Q: Which surface of the target, a bacterial UBC core domain-containing protein, does this minibinder cover?

Target sequence: MSGQYKTIDEQIAAMRSDWPLFRAHKVDRHSAVWTGDVKPQFACYRIEIRYEIGDFPEVRILLPELIRKPEYTDGPLPHVYGPLSDPTLCLFDPAANEWDGTMLISRTTIPWSIDWTVFYEFWLMTGVWSGGGRHPGSAQEAVQQ

Starting binder sequence: SDLAADLREILAHLGFAEQARVYFDENGDFVVIVRGIEDPALMKEFAEKFVEINGPEVPSHIYVS

A: It lays two helices over a largely hydrophobic patch, formed by the target's helix from Y120 to T126 and its loops around F42 and I67. Target lysines K39 and K69 offer salt bridges. All structures and binding outcomes here are computed, and none has been tested experimentally.

Q: One mutant changes the binder by E to A at position 9, L to Y at position 14 and F to V at position 46. E9 pairs with target K69, L14 touches target F42 and E121, and F46 touches target F42 and M125. Is binding preserved?

A: No, it is predicted to be greatly reduced, with no reliable placement on the target. Contacts on both helices change together, so no single mutation can be blamed.

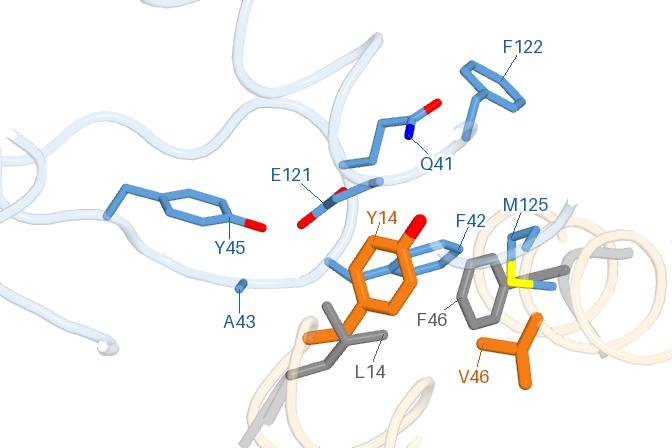
L to Y at position 14 and F to V at position 46, overlaid on the earlier pose near target F42, E121 and M125, with old side chains gray, new ones orange and target residues blue. Throughout, dashed lines are the polar contacts of just the one model drawn; only those that persist from model to model count as bonds in the text.

Q: Binder L42 rests against target Q41 and F42. After L to M at position 42, does binding go down?

A: No, it stays about level in the prediction. Methionine touches the same residues, probably because it is similarly sized and hydrophobic. The starting design remains the running best.

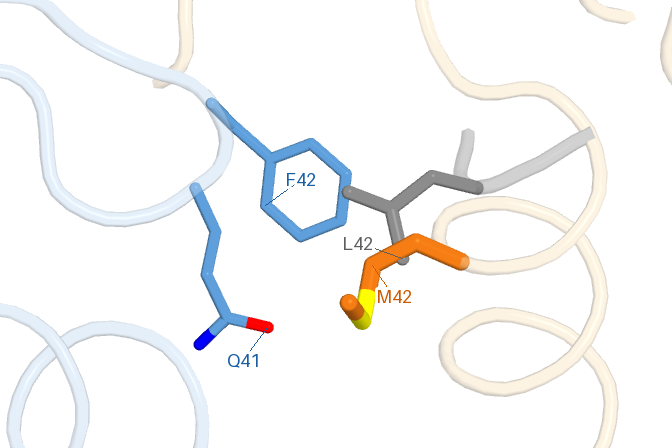
L to M at position 42, beside target Q41 and F42.

Q: Binder H13 contacts target P64, L66 and I67 and hydrogen-bonds to Y120. How does H to S at position 13 stack up against the running best?

A: Far behind it on predicted binding, with no dependable pose. Serine is probably too short to fill the space or reach target Y120.

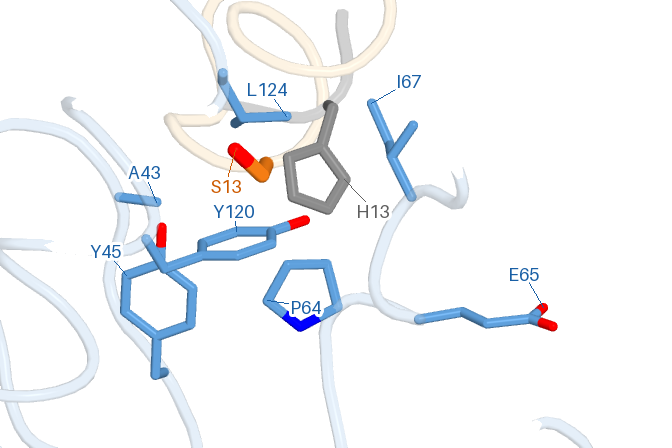
H to S at position 13, overlaid on the earlier pose near target P64, I67 and Y120.

Q: Binder F50 lies on target M125. Would F to H at position 50 make a stronger or a weaker candidate?

A: Weaker, the prediction suggests, and its placement is uncertain. A smaller, more polar ring may be a poorer cover for methionine.

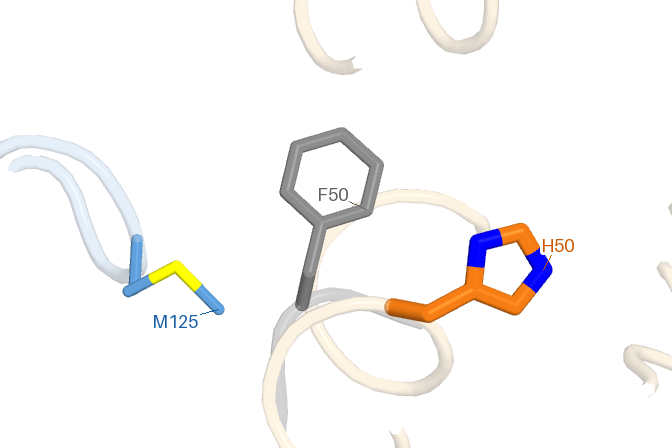
F to H at position 50, overlaid on the earlier pose near target M125.

Q: Could L to Y at position 14 alone, where the leucine meets target F42 and E121, cost the binder some grip?

A: Yes, the predicted grip loosens sharply and no convincing pose emerges. This mutation is thus damaging even without its earlier companions. Tyrosine's hydroxyl may end up buried without a partner.

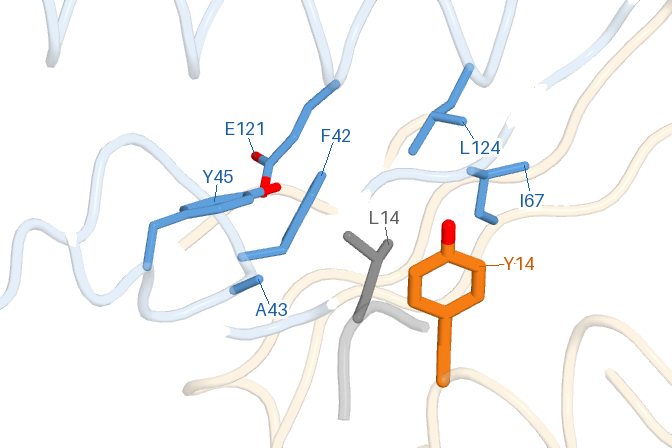
L to Y at position 14, overlaid on the earlier pose near target F42, Y45 and E121.

Q: Is binding preserved with L to V at position 42, replacing the leucine against target Q41 and F42?

A: Yes, essentially preserved in the model, though the running best stays. Valine keeps only the contact with target F42, and binder E38 loses its salt bridge to target K39. Neither lost contact seems essential.

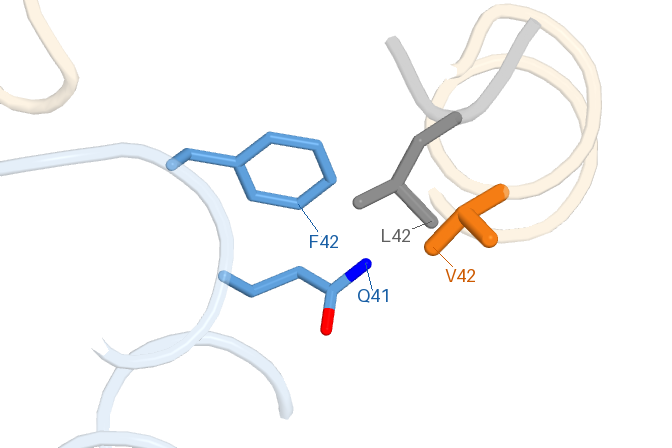
L to V at position 42, beside target Q41 and F42.

Q: Binder H13 sits among target P64, L66, I67 and Y120. After H to W at position 13, does binding go down?

A: Yes, predicted binding drops steeply, leaving no trustworthy pose. With both a smaller and a larger residue faring badly, the site appears to need histidine's particular size and hydrogen-bonding geometry.

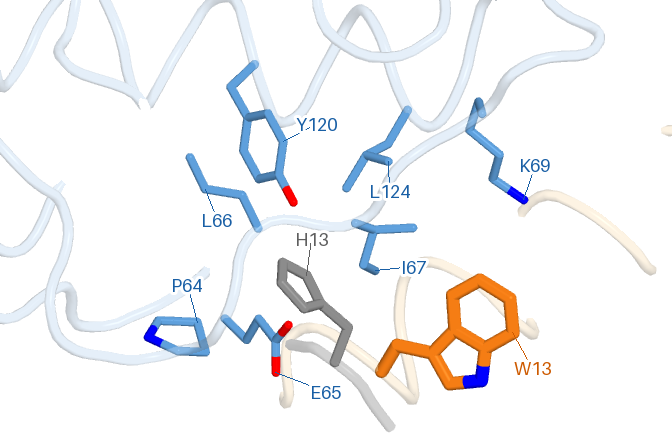
H to W at position 13, among target P64, L66, I67 and Y120.

Q: Take L to P at position 14, A to R at position 47 and F to Y at position 50. Binder L14 contacts target F42 and E121, while A47 grazes target M125 and F50 rests on it. How does this mutant compare with the running best?

A: It is predicted to fall far behind, without a settled pose. Proline disrupts helices, making it a suspect, but the effects cannot be separated.

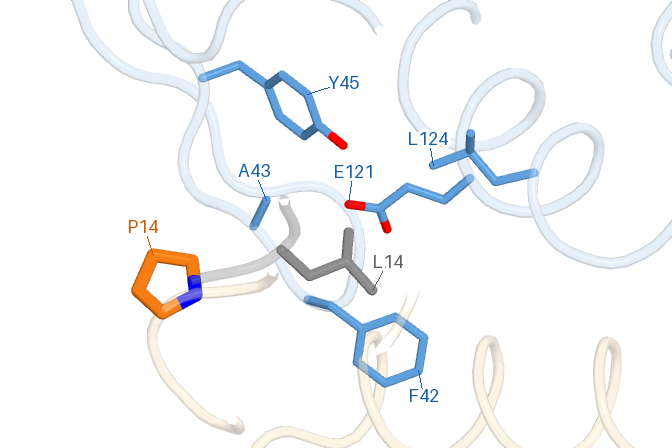
L to P at position 14, overlaid on the earlier pose near target F42, E121 and L124.

Q: Would L to Q at position 14, again replacing the leucine on target F42 and E121, bind more strongly or more weakly?

A: More weakly, by the prediction, and the pose is doubtful. A polar amide probably makes a poor substitute for leucine against a phenyl ring.

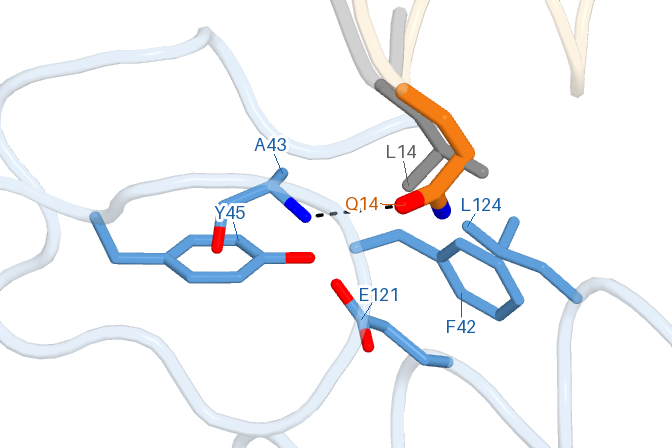
L to Q at position 14, near target F42, Y45 and E121.

Q: Could L to H at position 14 cost some grip at that same contact with target F42 and E121?

A: Yes, the modelled grip loosens greatly, with no reliable placement. Like tyrosine and glutamine, histidine may bring polar atoms where they cannot be satisfied. The starting design is still the running best.

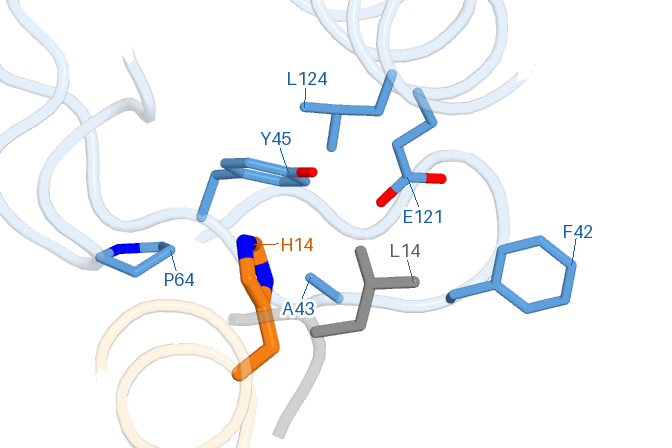
L to H at position 14, overlaid on the earlier pose near target F42, Y45 and E121.

Q: Binder F46 touches target F42 and M125. Is binding preserved with F to M at position 46?

A: Preserved and greatly improved, the prediction says. Methionine keeps both contacts and also reaches target E121 and F122, probably because a flexible chain fits where a rigid ring cannot. This mutant becomes the running best.

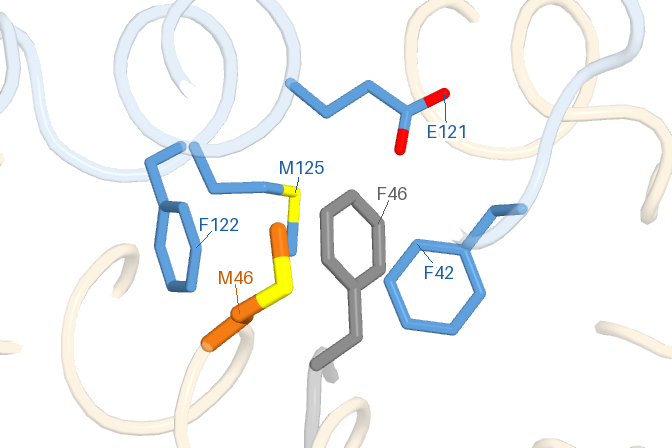
F to M at position 46, against target F42, E121, F122 and M125.

Q: Binder M43 leans on target F42. After M to K at position 43, does binding go down?

A: Yes, it is predicted to go far down, and the binder finds no clear pose. Lysine likely puts a charge where target F42 needs a hydrophobic neighbour.

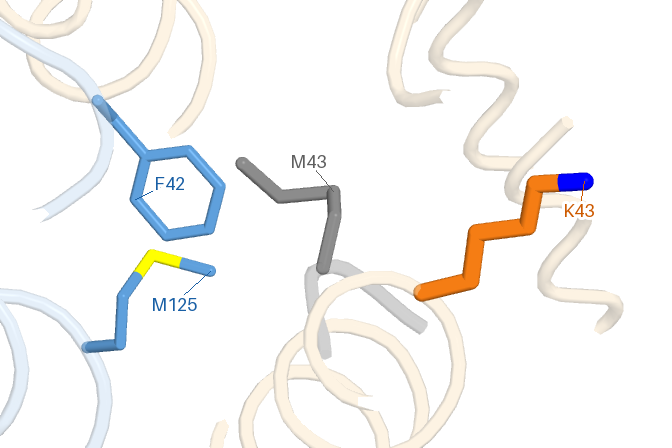
M to K at position 43, overlaid on the earlier pose near target F42 and M125.

Q: Consider E to R at position 9, L to W at position 14 and F to Y at position 50. Binder E9 now only brushes target I67 and K69, L14 meets target F42 and E121, and F50 covers target M125. How does this mutant stack up against the running best?

A: Ahead of it on predicted binding, so all three mutations carry forward. Binder W14 contacts target F42, A43, E121, L124 and M125 and hydrogen-bonds to Y45. Binder R9 lies on target I67, and Y50 stays on M125. Binder D6 gains a salt bridge to target K69, though near the like-charged E71, while binder M46 loses touch with target E121.

Tryptophan may succeed by offering a broad hydrophobic face and a polar group that finds a partner. It is never tested alone, however, and the earlier position 14 mutants lacked M46, so the credit belongs to the set.

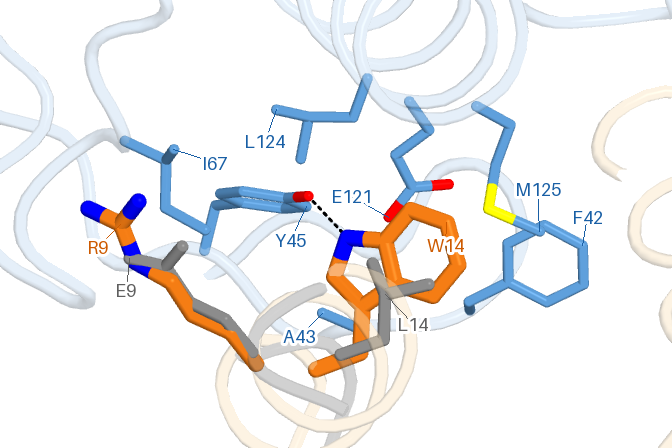
L to W at position 14 and E to R at position 9, near target F42, Y45, I67, E121 and M125.

Q: Take D to E at position 6, L to R at position 42 and Y to I at position 50. Binder D6 pairs with target K69 near E71, L42 touches target Q41 and F42, and Y50 covers target M125. Is this a stronger or a weaker candidate?

A: Much weaker, the model suggests, with no credible pose. A charge beside target F42 or the loss of the ring over M125 could be responsible, but neither is isolated.

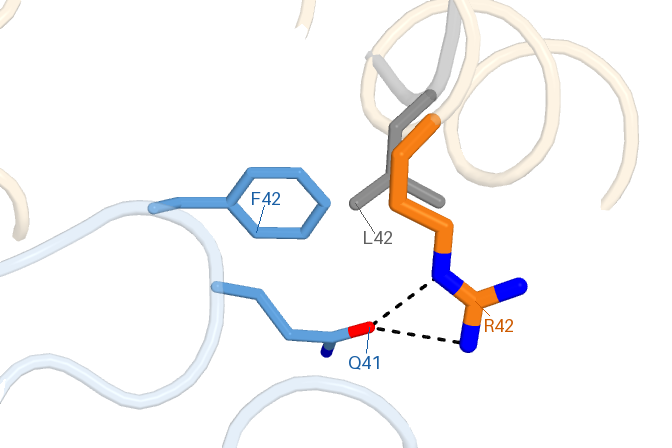
L to R at position 42, beside target Q41 and F42.

Q: Binder I53 touches target T126. Could I to A at position 53 cost some grip?

A: No, the predicted grip tightens, making this the running best. Alanine still touches target T126, so the contacts don't explain the gain. Its preference for helices or its smaller bulk may help.

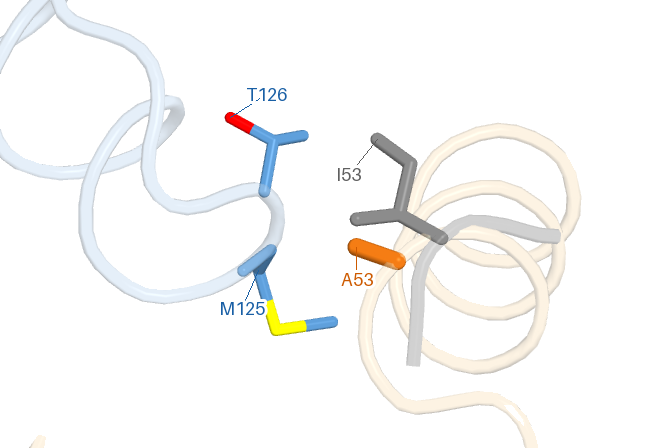
I to A at position 53, near target M125 and T126.

Q: Is binding preserved with F to V at position 16, L to S at position 42 and Y to K at position 50? Binder F16 and L42 both touch target F42, L42 also meets Q41, and Y50 covers target M125.

A: No, predicted binding is greatly reduced, and the pose shifts. Binder V16 makes no lasting contact, S42 only skims target Q41 and F42, and A53 leaves target T126. Binder K50 keeps target M125 and hydrogen-bonds to Y72, but that apparently cannot offset the losses, notably around target F42.

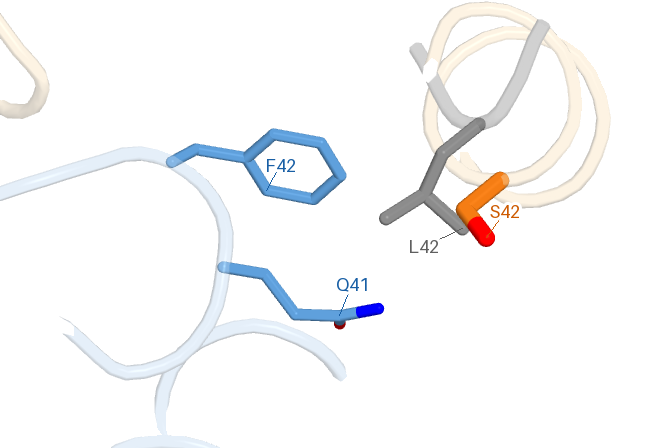
L to S at position 42, beside target Q41 and F42.

Q: After F to T at position 16 alone, replacing the loop residue that lies on target F42, does binding go down?

A: Yes, it falls a long way in the prediction. Threonine holds no consistent target contact, and binder W14 loses its hydrogen bond to target Y45. The ring of binder F16 probably both covers target F42 and steadies the neighbouring contacts.

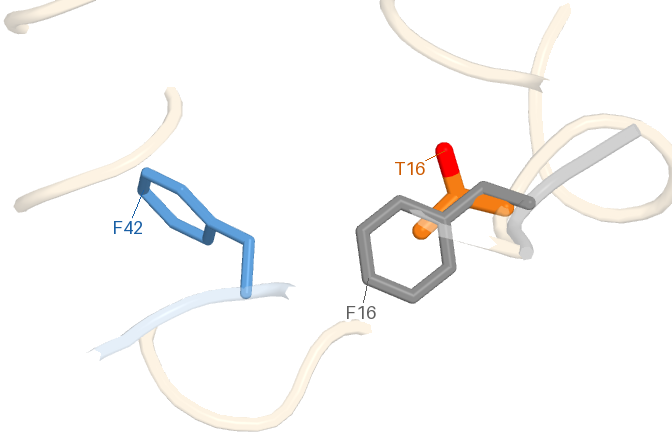
F to T at position 16, near target F42.

Q: Which design is best overall?

A: The one with R9, W14, M46, Y50 and A53. It is predicted to bind far better than the start, with a confidently modelled interface.

Final binder sequence: SDLAADLRRILAHWGFAEQARVYFDENGDFVVIVRGIEDPALMKEMAEKYVEANGPEVPSHIYVS

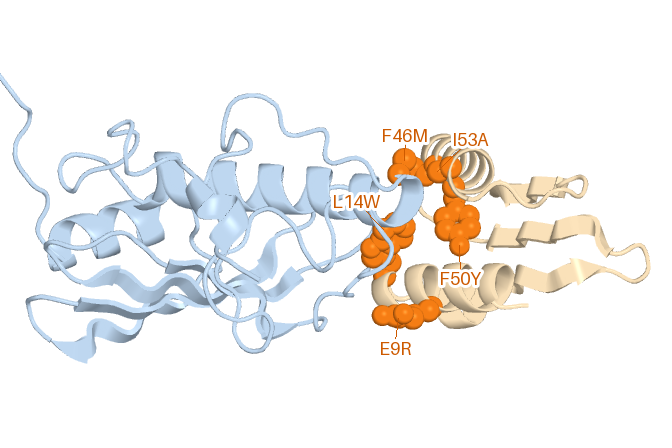
The final complex, with the target pale blue, the binder pale orange and the side chains that differ from the start as orange spheres.

Q: What does this target want from a binder?

A: The predictions favor hydrophobic cover over target F42 and M125. On the binder, that means F16 and M43 against the former, a flexible methionine at 46 touching both, and phenylalanine or tyrosine at 50 over the latter. Position 14 suits leucine or, in the combination tested, tryptophan bonded to target Y45. Position 13 needs histidine, hydrogen-bonded to target Y120. Position 42 accepts leucine, methionine or valine, and alanine is preferred to isoleucine at 53.

The predictions argue against serine or tryptophan at 13, tyrosine, glutamine or histidine at 14, threonine at 16, lysine at 43 and histidine at 50. Above all, they disfavor giving up hydrophobic contact with target F42 for a polar or charged group without a partner.